Side-chain changes in a nanobody designed against a bacterial nucleotidyltransferase

The starting design is a 125-residue nanobody that sits against helices and adjoining loops of a nucleotidyltransferase from a candidate-phylum bacterium, possibly a single domain of that protein. All structures and binding outcomes here are computed predictions, not measurements.

Target: MNNALESITDDFNKALNRLSEALELAPTRIHKDATIQRFEFCFELSWKTIKLFLNNQGIECKSPRDCFRRAADYGLIDNPARWFDFLDARNLIAHTYNIKTADKIYKKAAIFRKNAQKLLNELKEQ

Starting design: QVQLVESGGGVVQPGRSLRLSCAASGSGFSIIVMGWYRQAPGKQRELVASILSKSGHTNYADSVKGRFTISRDNSKNTMYLQMNSLKPEDTAVYYCYAPVRREGSTTIKSVRKYWGQGTQVTVSS

The predicted pose of the binder on its target:
């Protein structure tokens, strides 16, 4: 494992821990807003870590969607459709901020946390 | 066990073409990606081209784009690298590599990376 991959994997791990902490709090509006912010950051690190991992295997990907497809081809994730749903949730943050979309994103963040932990575990076994 | 055997290397003049082959043998495994790396004397091994087994998506180093073409014949478990318009800087030992997965497994733990022994390509006047 090279230093760059180790570094971004460590950053991903730290971001996931912060997301997990927020998800464990009572789901007040303030705590949900914090969870959404941490989800966005952790999501960005997740696909960039995938990108660097795949690049080290000779596989290039240039977008989150492309990287999830290639990751599934490699066996790094089980189902790219689930990760497409996380991408959709991340995109809602950028386009529409209201209580309804915030609650939708919060629910996706909880599902994302579990899937991201599985991915992180696979990456660390390298 | 998987074995990767390269062939097709040789000595050619600049501007000429060569076609490399990499045959994968073995059973009970599926190949995830096949690729060509090359190593010139005193330099690090570098990716030349790769092809994903499922999708057929290809990737090329910038230095070979438009000149080299990677392809795969799934029925023969063989990968090819067509190298056109060869230059002296393409001189290197070319290695086939393939990460493979044991059939029936979906985990990254079952992925093993195999390398061929290499084939020399020399481009000189």
């Amino acid at each position: 494992m090279n230093n760059a991959l180790e570094s971004i994997t460590d950053d991903f791990n730290k971001a996931l821990n912060r997301l997990s902490e927020a998800l464990e709090l009572a789901p007040t509006r303030i705590h949900k807003d914090a969870t959404i912010q941490r989800f966005e950051f952790c999501f960005e690190l997740s696909w960039k870590t995938i990108k660097l991992f795949l690049n080290n295997q000779g596989i290039e990907c240039k977008s989150p969607r492309d990287c999830f497809r290639r990751a599934a081809d490699y066996g790094l994730i089980d189902n790219p459709a689930r990760w497409f749903d996380f991408l959709d949730a991340r995109n809602l943050i950028a386009h529409t901020y209201n209580i309804k979309t915030a609650d939708k994103i919060y629910k996706k963040a909880a599902i994302f946390r579990k899937n991201a932990q599985k991915l992180l575990n696979e990456l660390k076994e390298q | 066990q998987v074995q990767l055997v390269e062939s097709g290397g040789g000595v050619v003049q600049p501007g000429r073409s060569l076609r490399l082959s990499c045959a994968a043998s073995g059973s009970g495994f599926s190949i995830i990606v096949m690729g060509w790396y090359r190593q010139a004397p005193g330099k690090q091994r570098e990716l030349v081209a790769s092809i994903l087994s499922k999708s057929g998506h290809t990737n090329y180093a910038d230095s070979v784009k438009g000149r080299f073409t990677i392809s795969r014949d799934n029925s023969k478990n063989t990968m090819y690298l067509q190298m056109n318009s060869l230059k002296p800087e393409d001189t290197a030992v070319y290695y086939c590599y393939a990460p493979v997965r044991r059939e029936g497994s979906t985990t990254i733990k079952s992925v093993r990376k195999y390398w061929g022994q290499g084939t020399q390509v020399t481009v000189s006047s």

Residues are numbered sequentially along each chain, without an antibody numbering scheme. The binder's CDR2, with Val33 of CDR1 and framework Leu47, covers the target's Gly58–Glu60 loop and reaches helical Arg70. Ile32 of CDR1 rests on target Tyr74. In CDR3, Ile108 lies against target Phe53, Tyr74, Glu122 and Gln126, while Arg101 hydrogen-bonds to the Tyr74 backbone and Lys113 to target Gln57. Each trial changes binder residues in the incumbent, the best design so far, and is compared with it.

Trial 1, Leu52Ile in CDR2, leaves predicted binding essentially unchanged. Leucine contacts target Ile59; isoleucine keeps that contact and adds target Asp73. Both aliphatic shapes appear to suit the hydrophobic Ile59, and the starting design remains the incumbent.

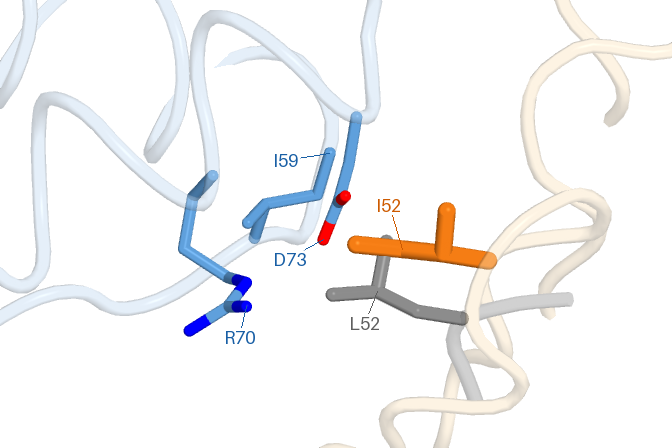
Leu52Ile near target Ile59, Arg70 and Asp73, with the old side chain gray, the new one orange and target residues blue. Dashes in these pictures mark polar contacts in a single prediction; the discussion ignores those that don't recur across predictions.

In trial 2, Tyr97His at the base of CDR3 has no appreciable predicted effect. The tyrosine only grazes target Gln57, and the smaller histidine makes no consistent contact, so there is probably little to lose in this design. Tyr97 stays.

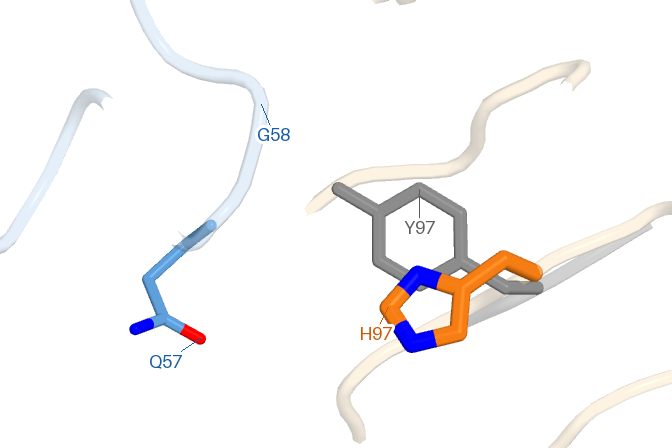
Tyr97His with target Gln57 and Gly58.

Trial 3 makes Lys113Glu in CDR3, which is expected to hurt. Lysine hydrogen-bonds to target Gln57, whereas the glutamate variant cannot be placed reliably on the target. Glutamate is shorter, oppositely charged and unable to donate that bond, any of which may matter. The change is dropped.

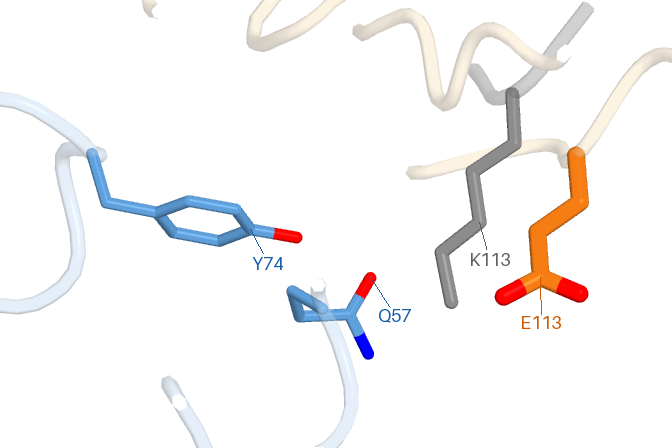
Lys113Glu with target Gln57 and Tyr74.

Ile108Tyr in CDR3, trial 4, is predicted to weaken binding. Isoleucine nestles among target Phe53, Tyr74, Glu122 and Gln126, but with tyrosine the binding position becomes uncertain. A long ring with a polar tip may not fit a site that accepts a compact hydrophobic group, and Ile108 is retained.

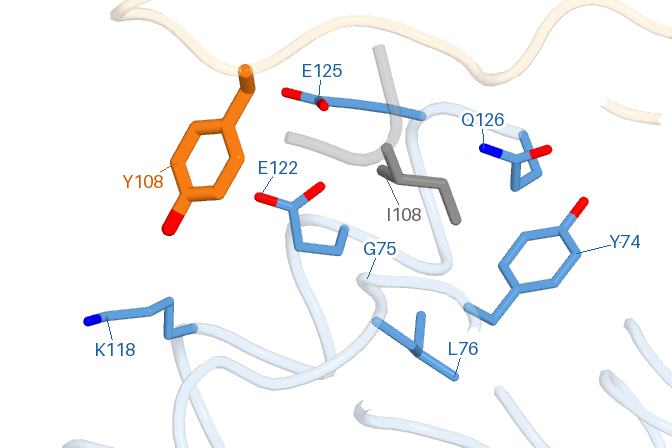
Ile108Tyr overlaid on the incumbent's pose, with target residues including Tyr74, Leu76, Glu122 and Gln126.

Trial 5 combines Ser50Asp + Asn59Asp + Thr106Ser, for a large predicted loss. In the incumbent, Ser50 and Asn59 of CDR2 hydrogen-bond to the backbone of target Gly58, Asn59 also meets target Glu60, and Thr106 of CDR3 brushes target Gly75. The variant has no dependable placement. The aspartates plausibly remove hydrogen-bond donors and bring negative charge near Glu60, although no single change can be blamed. None is kept.

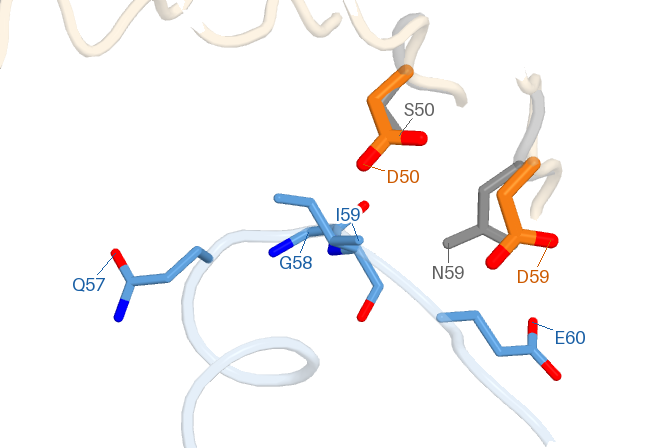
Ser50Asp and Asn59Asp overlaid on the incumbent's pose, with target Gln57, Gly58, Ile59 and Glu60.

In trial 6, Arg101Leu + Ile108Ser + Lys113Asp sharply reduces predicted binding. These CDR3 changes replace the donors to the target's Tyr74 backbone and Gln57, and shrink the hydrophobic group beside target Phe53. No trustworthy complex emerges, the individual effects cannot be separated, and the incumbent stands.

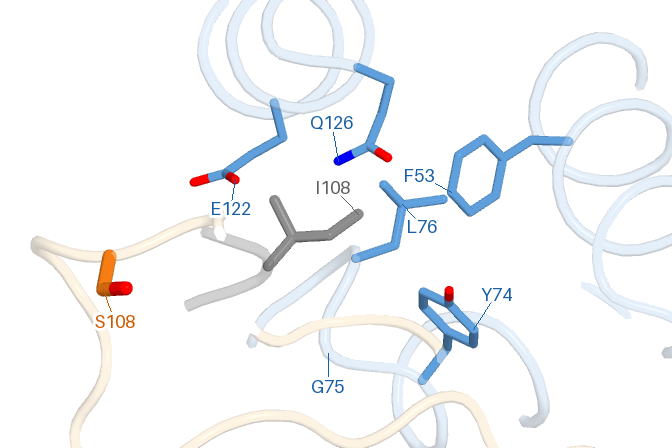
Ile108Ser overlaid on the incumbent's pose, with target residues including Phe53, Tyr74, Leu76 and Glu122.

With Ile32Lys in CDR1, trial 7, predicted binding is about the same. Lysine lies against target Tyr74 as isoleucine does, presumably through its hydrocarbon stem, but the binder shifts. Its Lys54 reaches target Asp73 and its Pro99 reaches target Gln57, while the Arg101 and Lys113 hydrogen bonds and the Ile108 contact with Tyr74 disappear. The exchanges seem to cancel, and Ile32 stays.

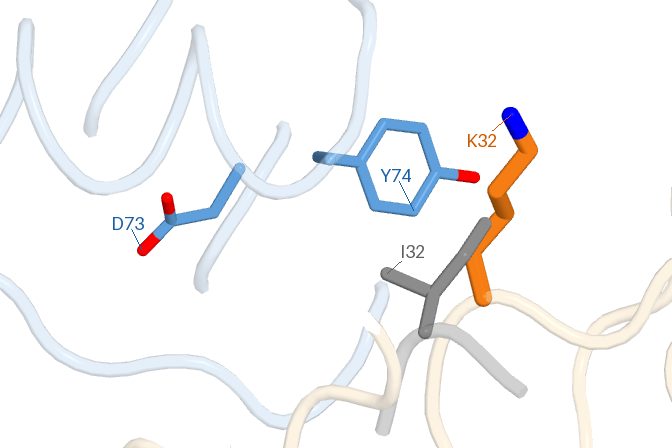
Ile32Lys with target Asp73 and Tyr74.

Trial 8, Leu52Phe in CDR2, is predicted to strengthen binding. Where leucine meets only target Ile59, the ring also spans target Arg70, Asp73 and Tyr74, and this wider coverage from loop to helix probably accounts for the gain. Elsewhere, binder Thr107 hydrogen-bonds to target Glu122 and Ile108 reaches target Leu76, while Val33 and Ser50 lose their contacts with the target loop. This variant becomes the incumbent.

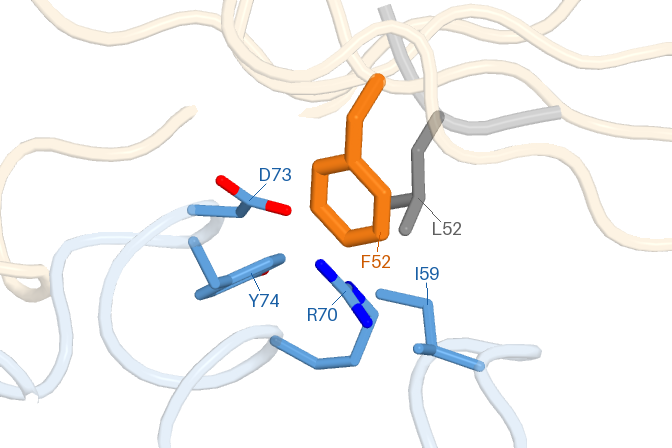
Leu52Phe with target Ile59, Arg70, Asp73 and Tyr74.

Ser55Ala in CDR2, trial 9, is expected to hurt considerably. The serine hydroxyl hydrogen-bonds to target Asp73, which alanine hardly reaches, and binder Phe52 also loses target Tyr74. New hydrogen bonds from binder Ser50 and Asn59 to the target loop do not compensate. The Asp73 carboxylate appears to need its polar partner, and Ser55 is retained.

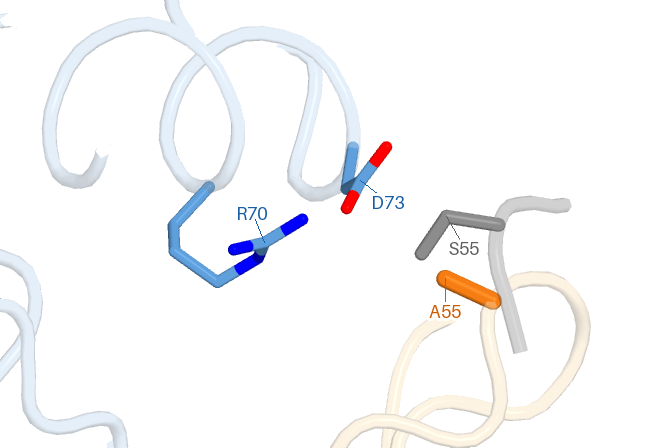
Ser55Ala with target Arg70 and Asp73.

In trial 10, Pro99Asp in CDR3 gives a predicted gain. Proline only skims target Tyr74, whereas aspartate sits against it and forms a hydrogen bond, plausibly accepting from the phenolic hydroxyl. Binder Lys109 also picks up target Gln126. The gain comes despite the loss of the Arg101 and Lys113 hydrogen bonds and of the Ile108 contact with Tyr74, so none of these seems indispensable. Asp99 is carried forward with Phe52.

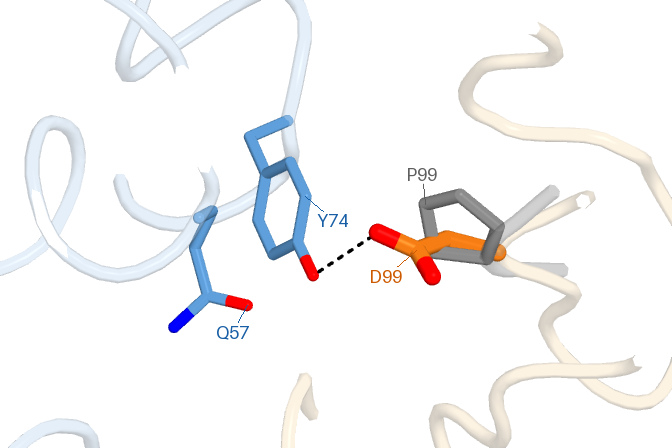
Pro99Asp with target Gln57 and Tyr74.

Trial 11 makes Ile32Leu + Phe52Ile + Ser110Gly, one change in each CDR, and predicted binding is improved. Leu32 keeps the contact with target Tyr74. Ile52 keeps target Ile59 and Asp73 but gives up Tyr74, and position 110 has no consistent contact before or after. Binder Val33 now meets both Ile59 and Tyr74, Ser50 regains the target Gly58 backbone, and Ile108 loses target Gly75. A smaller residue at 52 may let its neighbors settle closer, but isoleucine was neutral in trial 1, and the gain belongs to the set. All three changes enter the incumbent.

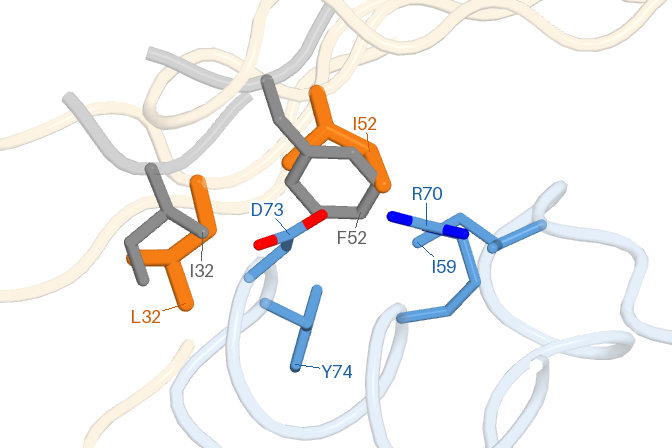
Phe52Ile and Ile32Leu with target Ile59, Arg70, Asp73 and Tyr74.

Leu32Glu in CDR1, trial 12, is predicted to weaken binding. Glutamate still touches target Tyr74, but binder Ser55 fits less closely against target Asp73, and the Thr107 hydrogen bond to target Glu122 becomes a simple contact. Binder Arg101 regains the Tyr74 backbone without offsetting this. Since lysine was tolerated here in the starting design, the likely problem is specifically negative charge near Asp73. Leu32 stays.

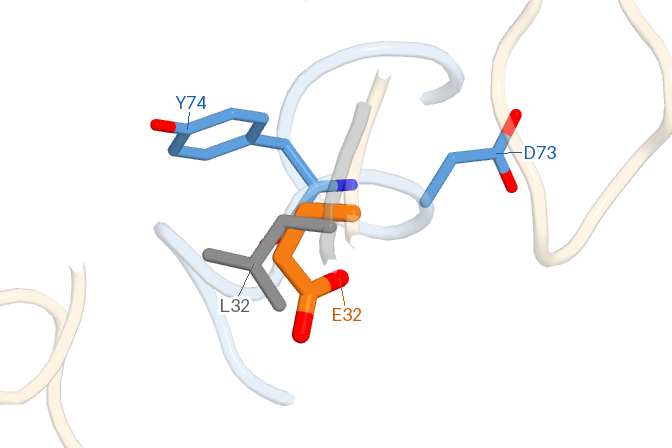
Leu32Glu with target Asp73 and Tyr74.

In trial 13, Leu32Ile + His57Tyr + Asp99Pro produces a large predicted loss. Ile32 still meets target Tyr74, and Tyr57 in CDR2 keeps histidine's contact with target Arg70 while adding a hydrogen bond to the target Glu60 backbone. Pro99, however, gives up the bond to Tyr74, binder Val33 leaves that ring, and binder Lys54 and Ser55 loosen against target Asp73. A weaker hold on this helix may outweigh the new contacts elsewhere. The set is discarded.

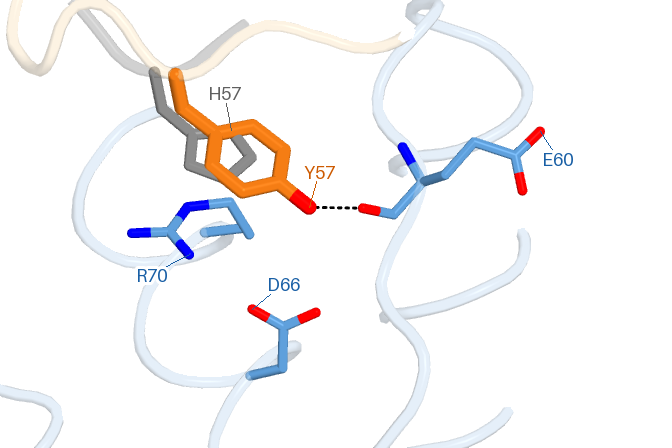
His57Tyr with target Glu60, Asp66 and Arg70.

Trial 14, Asp99Ser in CDR3, is expected to hurt badly. Serine hydrogen-bonds to target Gln57 in place of aspartate's bond and close contact with target Tyr74. The bonds from binder Thr107 to target Glu122 and from Lys113 to Gln57, the latter present again in the incumbent, are also lost. A small polar group is apparently not enough here, and Asp99 remains.

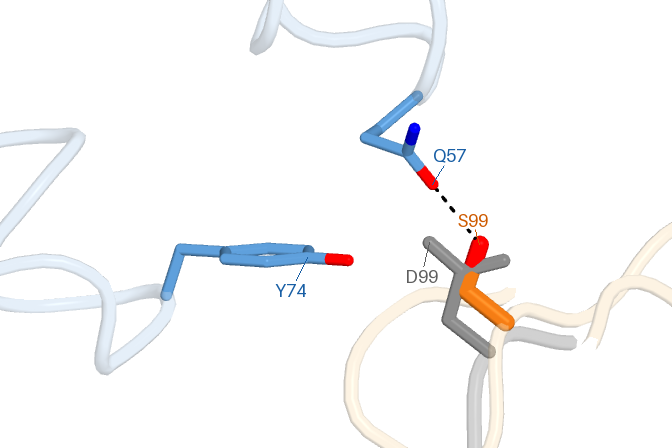
Asp99Ser with target Gln57 and Tyr74.

In trial 15, the single reversion Asp99Pro reduces predicted binding. Proline cannot replace the side-chain hydrogen bond to target Tyr74 and only grazes Tyr74 and Gln57, while binder Tyr97 loses its bond to the Gln57 backbone. This mirrors trial 10 and suggests that the reversion explains part of the larger loss in trial 13. The incumbent is kept.

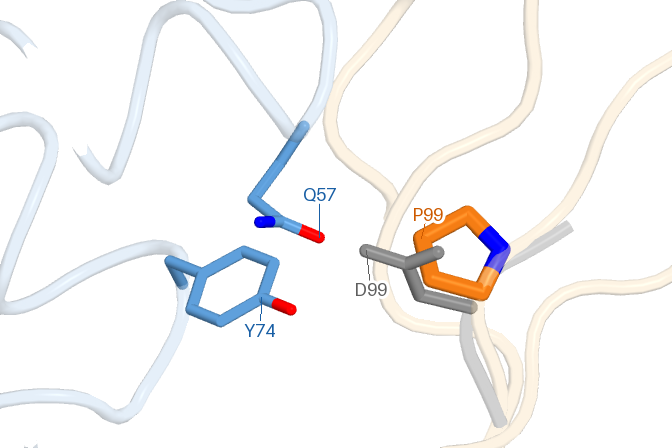
Asp99Pro with target Gln57 and Tyr74.

His57Val in CDR2, trial 16, makes little difference to predicted binding. Valine rests against target Arg70 as histidine does, and binder Asn59 gains a hydrogen bond to the target Gly58 backbone. The contact with Arg70 seems not to require a ring or a polar group. His57 stays.

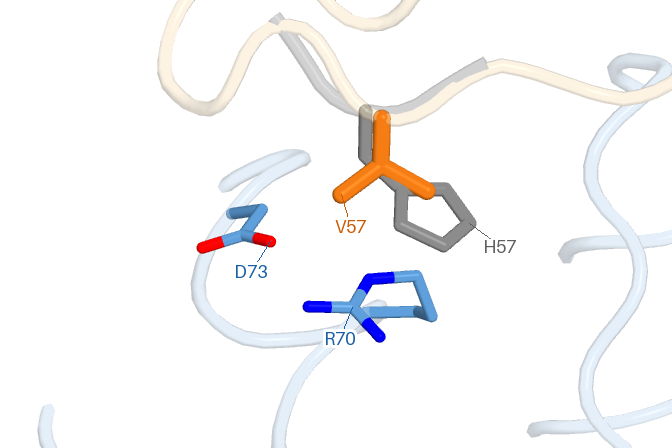
His57Val with target Arg70 and Asp73.

Trial 17 makes Asp99Glu in CDR3, and the predicted loss is large. Glutamate keeps the charge and the hydrogen bond to target Tyr74, but it leans on target Gln57 instead of Tyr74, and binder Val33 loses target Ile59. The extra methylene may disturb a close fit, though the contacts do not fully explain the size of the effect. Aspartate is retained.

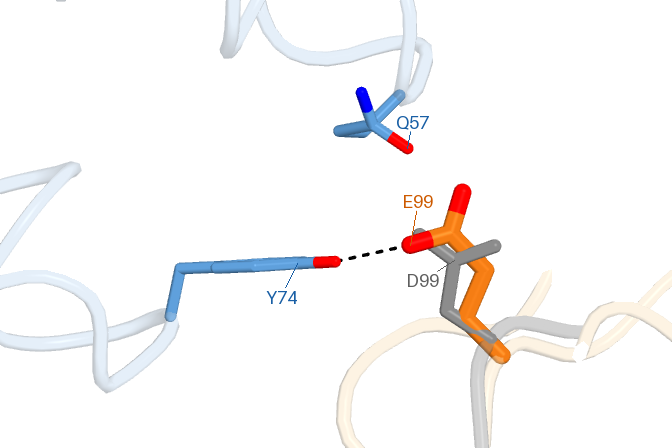
Asp99Glu with target Gln57 and Tyr74.

In trial 18, Asp99Pro + Ile108Gln + Gly110Ser in CDR3 is predicted to weaken binding greatly. Pro99 again forfeits the bond to target Tyr74. Gln108 abandons isoleucine's contacts with target Phe53, Tyr74 and Leu76, keeps target Glu122, and adds hydrogen bonds to target Gly75 and Gln126. Position 110 remains out of steady contact, and binder Thr107 and Lys113 lose their hydrogen bonds. The loss exceeds that of Asp99Pro alone, plausibly because polar contacts replace hydrophobic ones, but Gln108 is not tested by itself. The set is not adopted.

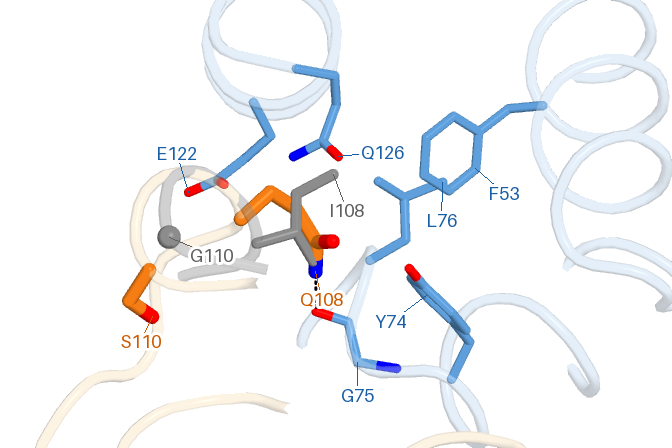
Ile108Gln and Gly110Ser with target residues including Phe53, Tyr74, Leu76, Glu122 and Gln126.

The best design overall is that of trial 11, which differs from the start by Ile32Leu + Leu52Ile + Pro99Asp + Ser110Gly. Its interface is modelled with confidence, and its predicted binding is much improved over the start.

Final design: QVQLVESGGGVVQPGRSLRLSCAASGSGFSILVMGWYRQAPGKQRELVASIISKSGHTNYADSVKGRFTISRDNSKNTMYLQMNSLKPEDTAVYYCYADVRREGSTTIKGVRKYWGQGTQVTVSS

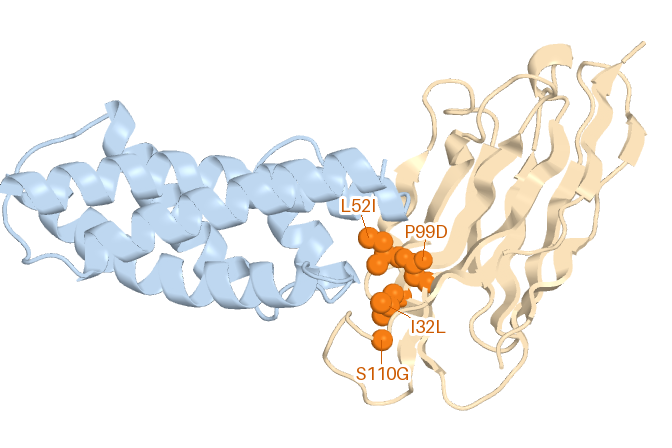
The final complex, with the target pale blue, the binder pale orange and side chains that differ from the start as orange spheres.

The predictions favor a binder that surrounds target Tyr74 with aliphatic side chains at 32, 33 and 108 and hydrogen-bonds to it through Asp99, where serine, proline and glutamate all fare worse. They also favor a hydroxyl at 55 for target Asp73, a hydrophobic residue at 52 over target Ile59, and compact isoleucine at 108 against target Phe53 and Leu76. Binder Ser50 and Asn59 bond to the backbone of the target's Gly58–Glu60 loop, Tyr97 and Lys113 to target Gln57, and Thr107 and Lys109 to the region around target Glu122. Position 57 accepts histidine or valine. Framework Lys65 lies near the like-charged target Lys62, a possible repulsion that remains untested.

The predictions disfavor glutamate at 32 or 113, alanine at 55 and tyrosine at 108 and, on the weaker evidence of combined changes, aspartate at 50 and 59 or a polar residue at 108. Negative charge is favored only where it is precisely placed, as with the short side chain of Asp99 against target Tyr74.